How does a binder get a grip on a surface that mixes greasy side chains, charges and bare backbone? Nonpolar groups favor being covered, while polar ones need a new partner for the water they give up. That is the problem posed by this site, formed by helices and loops of an HMA domain-containing protein from Bacteroidota. All structures and outcomes here are model predictions, with nothing measured at the bench.

The target: MKTLKIFIILLVLTTGIAKAQFTKAELQVSGLTCALCAKAAEKSLKSLPFIGEIKTDLIRNTYLLTFKPGEQVNFDQISKKVRDAGFFVNNLKATFNFAGIQVADNHFSYGGDTFQLMNAGKSPEGETALTIIDKGFAPKSVSKKYLGQLADTPASGSGRVYHVAI

The starting binder, a nanobody numbered sequentially along its chain: QVKLQQSGGGLVQPGGSLRLSCAASESISNFPRSGWYRQAPGNQRELVATIARTGITAYADSVKGRFTISRDNAKNTVYLQMNNLEPGDTAVYYCNLVRPVDDGTIAEYWGQGTQVTVSS

Modelled complex:
Amino acid sequence: MKTLKIFIILLVLTTGIAKAQFTKAELQVSGLTCALCAKAAEKSLKSLPFIGEIKTDLIRNTYLLTFKPGEQVNFDQISKKVRDAGFFVNNLKATFNFAGIQVADNHFSYGGDTFQLMNAGKSPEGETALTIIDKGFAPKSVSKKYLGQLADTPASGSGRVYHVAI
Amino acid sequence: QVKLQQSGGGLVQPGGSLRLSCAASESISNFPRSGWYRQAPGNQRELVATIARTGITAYADSVKGRFTISRDNAKNTVYLQMNNLEPGDTAVYYCNLVRPVDDGTIAEYWGQGTQVTVSS
Repeated sequence: MKTLKIFIILLVLTTGIAKAQFTKAELQVSGLTCALCAKAAEKSLKSLPFIGEIKTDLIRNTYLLTFKPGEQVNFDQISKKVRDAGFFVNNLKATFNFAGIQVADNHFSYGGDTFQLMNAGKSPEGETALTIIDKGFAPKSVSKKYLGQLADTPASGSGRVYHVAI
Repeated sequence: QVKLQQSGGGLVQPGGSLRLSCAASESISNFPRSGWYRQAPGNQRELVATIARTGITAYADSVKGRFTISRDNAKNTVYLQMNNLEPGDTAVYYCNLVRPVDDGTIAEYWGQGTQVTVSS
């Protein structure tokens, strides 16, 4: 009886506190026609210091990226590494944990960057997948649809504004 | 409308070398990726080497250390240097250039093919 209670308390103490961060992303890349091509793109992505593990799915032309805890994720660098390898981002869906993050007027700040939620009816909570719709993260026809309709919200200082959809 | 003109193939003895060229009718800097493929009789076309506009390369295991792909933007030409050729390298070699289309698909442009024959 007492040993079970101690075990339950120890189990609870090892569950850490939820933390606002990007934890993973599903990256769909066009131009992956073979395993050799997929290795070239993977090699380019692995050079980024905030990426931990990469799982490759050649059937769906996707990479599952796991981010290192506590590291700042730079989505523009992900897009650049894909392009540097000669490929193109079709879709980037990044999972963000909204623990303790305030969303105001469909905006939130994280890591010096600003994120504008394009289609949020209500404030997201917990782990939520955010699709980046900016140029370099979607097909050109998709990103062009938003260029004339997007209102950029300058981040304080020199940060980047990303436009995301749920 | 992009035309790719290949040259540099032929007959060579085992251990010999050839350099294949693929000259484009427009600037290759407009193409993020290029590659060399080969097709032996009765087989499917296989990727041999690929190079990004940035110079990032990848090679099939069967040619690593023997083949080198390169780009020359000033000459609008992609090269494949083939060293230490083996009879198993006998094939028709094709170059390609790849670029994105606005709808998220890709456009591929192919050369006419160049025969490489390695025989004793």

At the outset, the binder's CDR1 lies against the target's Gly86, Phe87 and Phe88. CDR2 covers Leu36, Asp84 and Ala85, and CDR3 reaches from Phe88 to Lys140 and Ser141. Each mutant is built on and compared with the best design so far, the parent.

Is the binder predicted to bind better with G104E?

Result: No, far worse. In the parent, the backbone of CDR3's Gly104 hydrogen-bonds to the target's Ser30. With a charged glutamate there, the model finds no convincing way to seat the binder, so the cause is hard to trace.

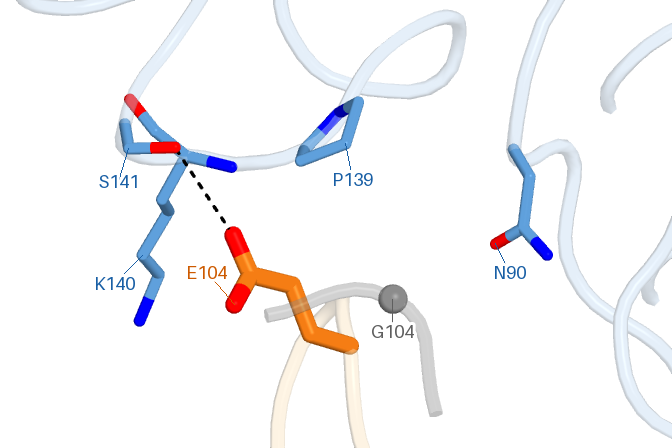
G104E near the target's Asn90, Pro139, Lys140 and Ser141, with the old side chain in gray, the new one in orange and target residues in blue. The close-ups each come from a single predicted structure, whose polar contacts are dashed; the text counts only contacts that most of the models share.

Is A58W a help, a hindrance or neither for predicted binding?

Result: A major hindrance. The methyl group of CDR2's Ala58 rests on the target's Leu36. Tryptophan offers much more nonpolar surface, but the mutant has no reliable placement, perhaps because the ring is too big for the space.

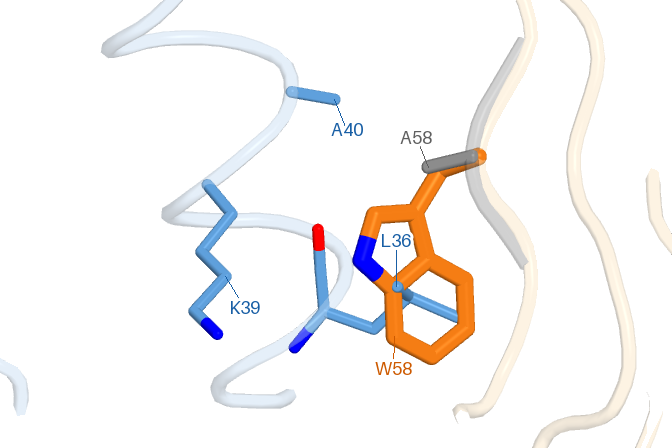
A58W laid onto the parent's pose, beside the target's Leu36, Lys39 and Ala40.

Is R33L/I106M worth pursuing?

Result: No, it is predicted to bind far worse. The parent's Arg33, in CDR1, lies along the target's Gly86 and Phe87, while Ile106, in CDR3, touches Gly31 and Phe88. Swapping both leaves the binding geometry uncertain, and either edit could be responsible.

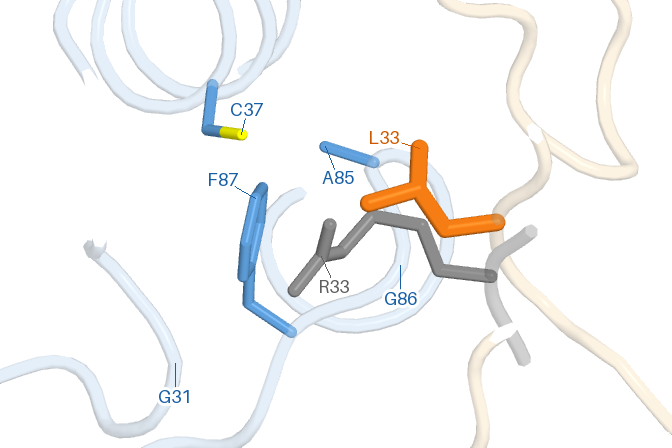
R33L with the target's Gly31, Cys37, Ala85, Gly86 and Phe87.

Does G104F undermine what the parent already does well?

Result: Yes, predicted binding falls sharply. An uncharged aromatic ring at binder position 104 also leaves the model without a dependable complex. In this arrangement, the loop may need glycine's small size or flexibility to make its backbone bond with the target's Ser30.

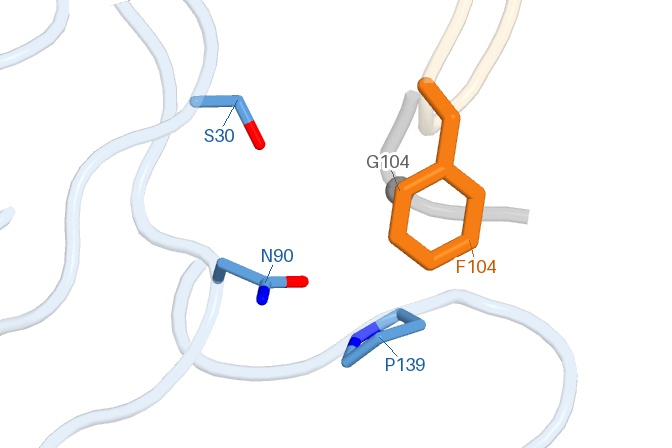
G104F near the target's Ser30, Asn90 and Pro139.

Should the binder hold the target better with T54S?

Result: Yes, it is predicted to, and this mutant becomes the parent. In CDR2, serine keeps the hydroxyl and drops threonine's methyl group. Both residues touch the target's Asp84 and hydrogen-bond to its backbone, so these contacts do not explain the gain.

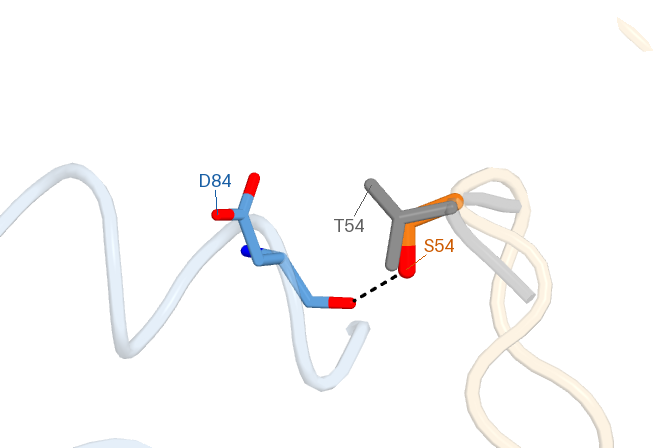
T54S beside the target's Asp84.

What is the verdict on R33Y/G104R: help, hindrance or neither?

Result: A large hindrance to predicted binding. Tyrosine replaces the flexible arginine lying on the target's Gly86 and Phe87. Arginine replaces the glycine whose backbone now bonds to the target's Ser30 and Asn90. No trustworthy pose emerges, and the two effects cannot be separated.

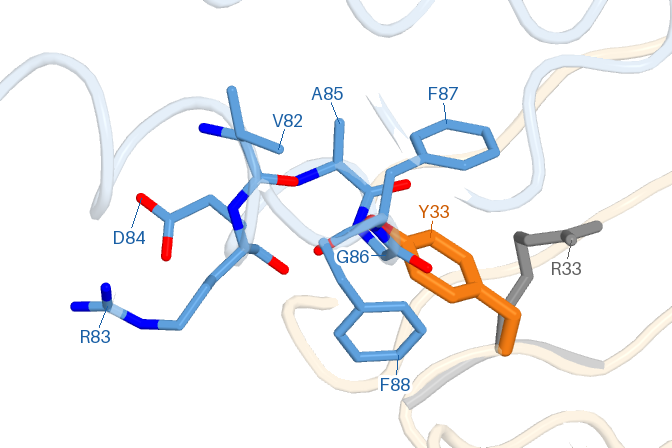
R33Y laid onto the parent's pose, along the target's stretch from Val82 to Phe88.

Is the A58V/R99G mutant worth taking further?

Result: No, its predicted binding is worse. The binder's Val58 keeps the contact with the target's Leu36 and adds Ala40. In CDR3, Arg99 only grazed the target's Phe88, and glycine makes no lasting contact. Elsewhere, the binder's Pro32 picks up Gly86, but it and Pro100 lose Phe88, and Asp102 stops pressing on Lys140. Glycine may loosen the loop, or valine may nudge the binder aside.

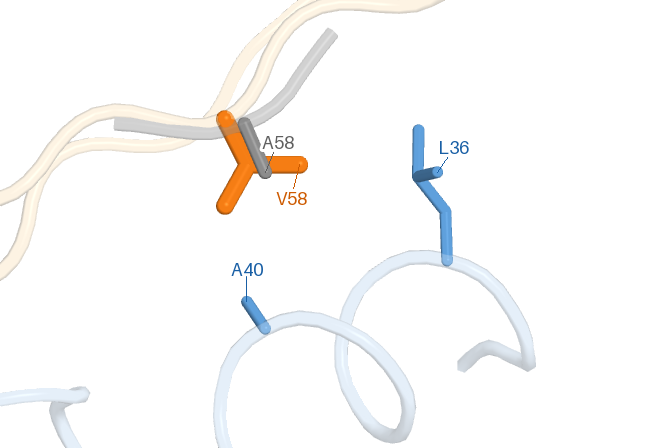
A58V with the target's Leu36 and Ala40.

Does Y59M/P100S weaken the parent's modelled hold?

Result: Yes, severely. At position 59 in CDR2, methionine merely brushes the target's Leu36, as tyrosine did. In CDR3, serine still touches the target's Phe88, but it is more polar and flexible than proline. The binder's Asp102 loses its packing against Lys140 and Gly104 its bond to Asn90. That suggests a disturbed loop, though neither edit is tested alone.

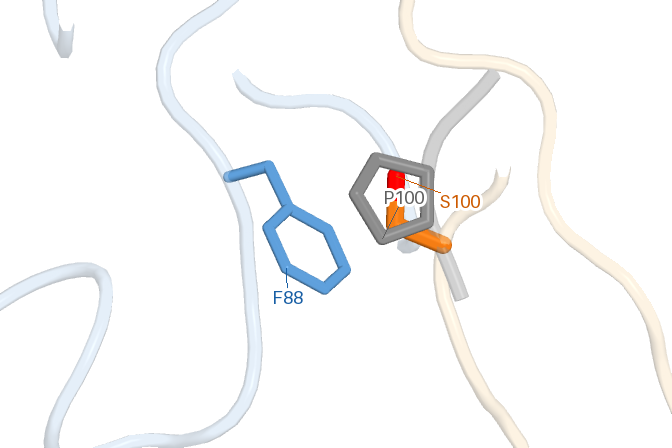
P100S against the target's Phe88.

Does the model expect better binding with P100W?

Result: No, worse. Where the binder's proline met only the target's Phe88, tryptophan also covers Gly31, Gly86 and Phe87 and hydrogen-bonds to the Gly86 backbone. However, the binder's Asp102 loses its packing on Lys140 and its hydrogen bonds to Ser141. The large ring seems to win local contact at the expense of the rest of the loop.

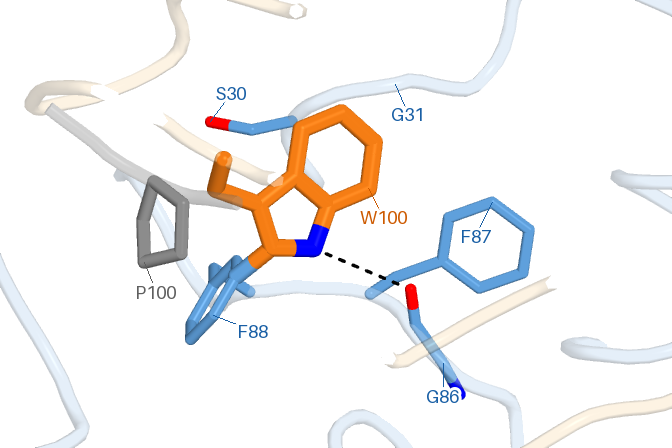
P100W among the target's Ser30, Gly31, Gly86, Phe87 and Phe88.

Does Y59L/D102Q help, hinder or make no difference?

Result: It hinders predicted binding. The binder's position 59 still only skims the target's Leu36. In CDR3, Asp102 made backbone hydrogen bonds with the target's Lys140 and Ser141, whereas the longer, neutral glutamine hardly reaches them. The binder's Gly104 also loses its bond to Asn90. These losses point toward position 102, without clearing the other edit.

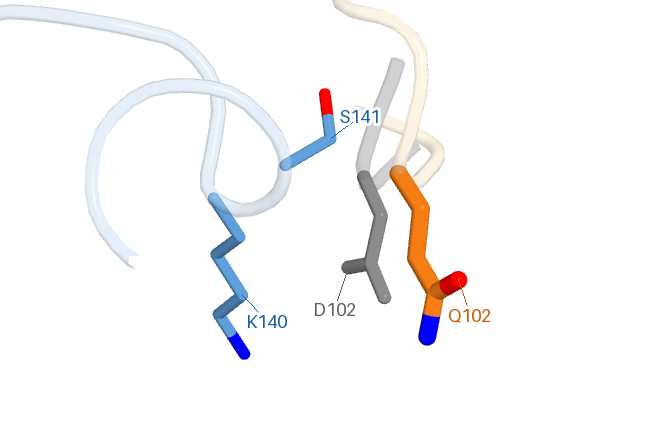
D102Q near the target's Lys140 and Ser141.

Is G104E worth pursuing now that the parent carries Ser54?

Result: No, the prediction is again far worse. This time there is a pose to inspect, and the binder has shifted. Glu104 rests on the target's Pro139 in place of glycine's bonds to Ser30 and Asn90. The binder's Pro32 leaves Phe88, and Asp102 loses both its packing on Lys140 and its backbone-to-backbone bond with Ser141. One new contact appears to be poor compensation.

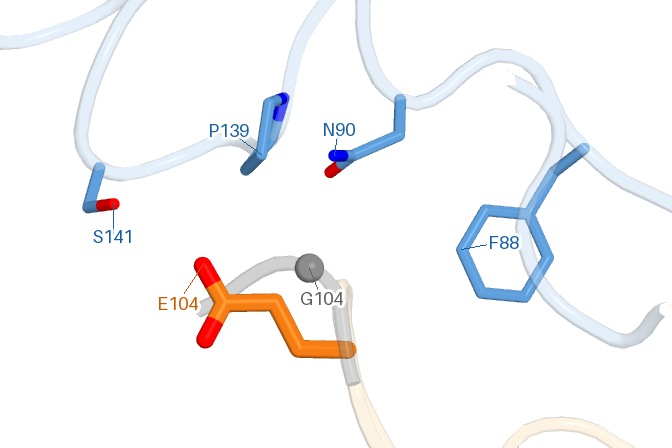
G104E with the target's Phe88, Asn90, Pro139 and Ser141.

Does A52L/G104E undermine the parent's hold on the target?

Result: No, it builds on it, with better predicted binding, and becomes the new parent. In CDR2, Ala52 touched only the target's Ala85, while leucine spans Ala40 and Ala85. The binder shifts, and Glu104 lies against the target's Pro139 and Lys140, hydrogen-bonding to the Lys140 backbone. The binder's Arg33 gains a bond to the Ala85 backbone, Pro32 trades Phe88 for Asp84, and Ser54 gives up its bond to Asp84.

Only Leu52 separates this mutant from the previous one, so it makes the difference when Glu104 is present. Its longer nonpolar side chain may steady a position in which glutamate finds a partner. Whether leucine would help alone is untested.

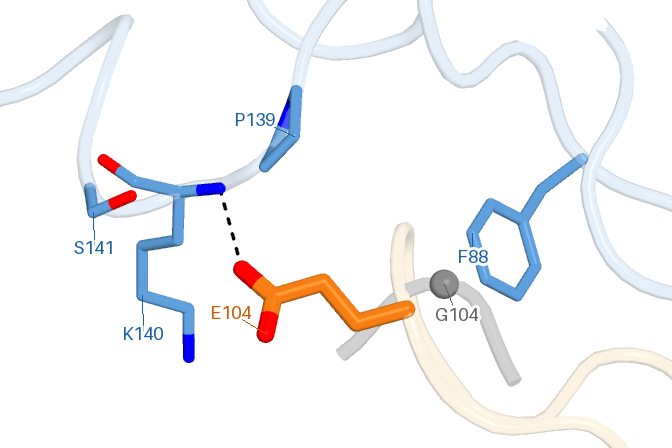
G104E with the target's Phe88, Pro139, Lys140 and Ser141, the old binder laid onto the new pose.

Is binding predicted to improve with P32Y/R33A?

Result: No, it is far worse. In CDR1, Pro32 sat on the target's Asp84 and Gly86, while Arg33 hydrogen-bonded to the backbone of Ala85 and Gly86. Alanine cannot make those side-chain bonds, and tyrosine swaps a compact, rigid residue for a bulky one. Either might explain why the model cannot settle on a complex.

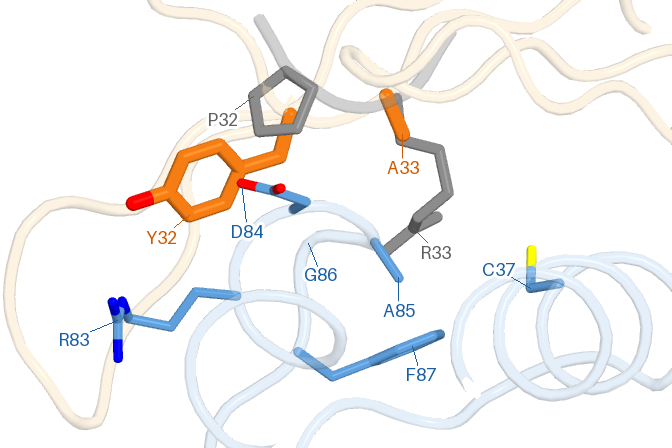
P32Y/R33A near the target's Cys37 and the stretch from Arg83 to Phe87.

And R33K: a help, a hindrance or neither?

Result: A hindrance, by the model's reckoning. The binder's lysine keeps the positive charge and still touches the target's Ala85, but loses Phe87 and the bonds to the Ala85 and Gly86 backbone. Charge alone seems insufficient. Arginine's broad guanidinium group, with its several hydrogen-bond donors, probably suits this stretch of backbone better.

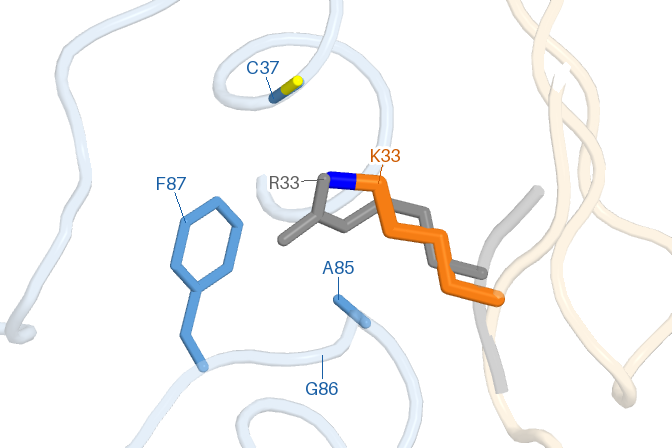
R33K with the target's Cys37, Ala85, Gly86 and Phe87.

Is P100F/D103E worth pursuing?

Result: Yes, it is predicted to bind better, and both CDR3 edits are kept. The binder's Pro100 touched only the target's Gly86 in the parent, while phenylalanine covers Arg83, Gly86, Phe87 and Phe88. Asp103 bonded to the backbone of the target's Gly136. The longer glutamate instead forms a salt bridge with Lys135, and its own backbone bonds to Arg83. The binder's Glu104 also gains Phe88, although Arg53 loses a salt bridge with Asp84.

Both edits plausibly contribute, but neither is isolated. The earlier tryptophan at position 100 was tried in a different pose, so ring size alone may not explain the contrast.

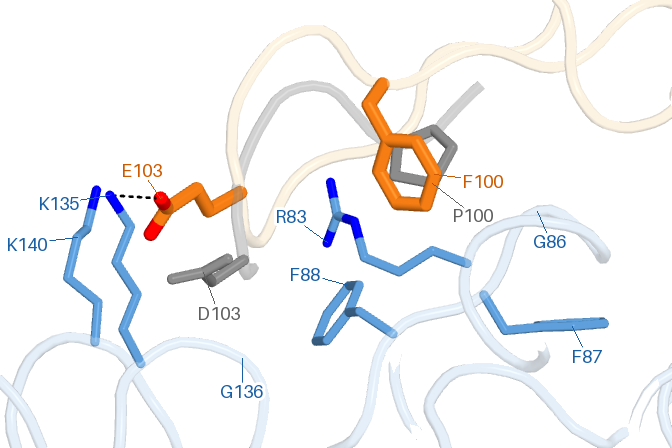
P100F/D103E with the target's Arg83, Gly86, Phe87, Phe88, Lys135, Gly136 and Lys140.

The best design overall is A52L/T54S/P100F/D103E/G104E, with a confidently modelled interface and far better predicted binding than the starting nanobody.

Its sequence: QVKLQQSGGGLVQPGGSLRLSCAASESISNFPRSGWYRQAPGNQRELVATILRSGITAYADSVKGRFTISRDNAKNTVYLQMNNLEPGDTAVYYCNLVRFVDEETIAEYWGQGTQVTVSS

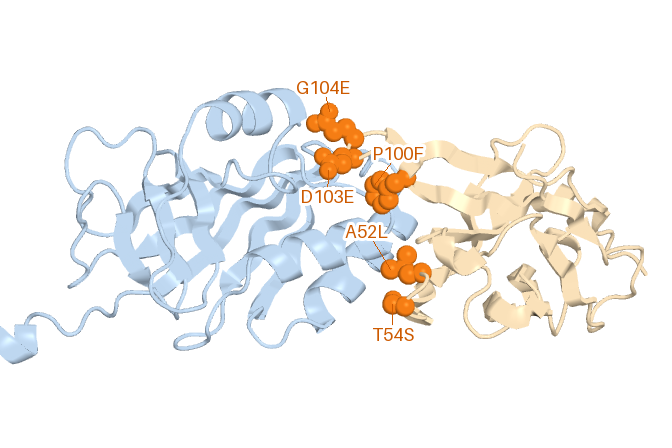
The whole final complex, with the target in pale blue, the binder in pale orange and side chains that differ from the start as orange spheres.

So what does this target want? The predictions favor arginine at binder position 33, bonding to the backbone of the target's Ala85 and Gly86, with Pro32 beside it. They favor leucine at 52 across the target's Ala40 and Ala85, and a small alanine at 58 joining the binder's Leu47 and Thr50 around the target's Leu36. In CDR3, the favored combination puts phenylalanine at 100 over the target's Gly86 to Phe88, glutamate at 103 toward Lys135, and glutamate at 104 against Pro139 and Lys140. Serine at 54 is preferred in the earlier pose, for unclear reasons.

The predictions argue against replacing the binder's Arg33, even with lysine, against tryptophan at 58 or 100, and against replacing Gly104 without a supporting edit such as Leu52. Above all, they favor judging a side chain by the whole interface, since a new contact can cost others farther away.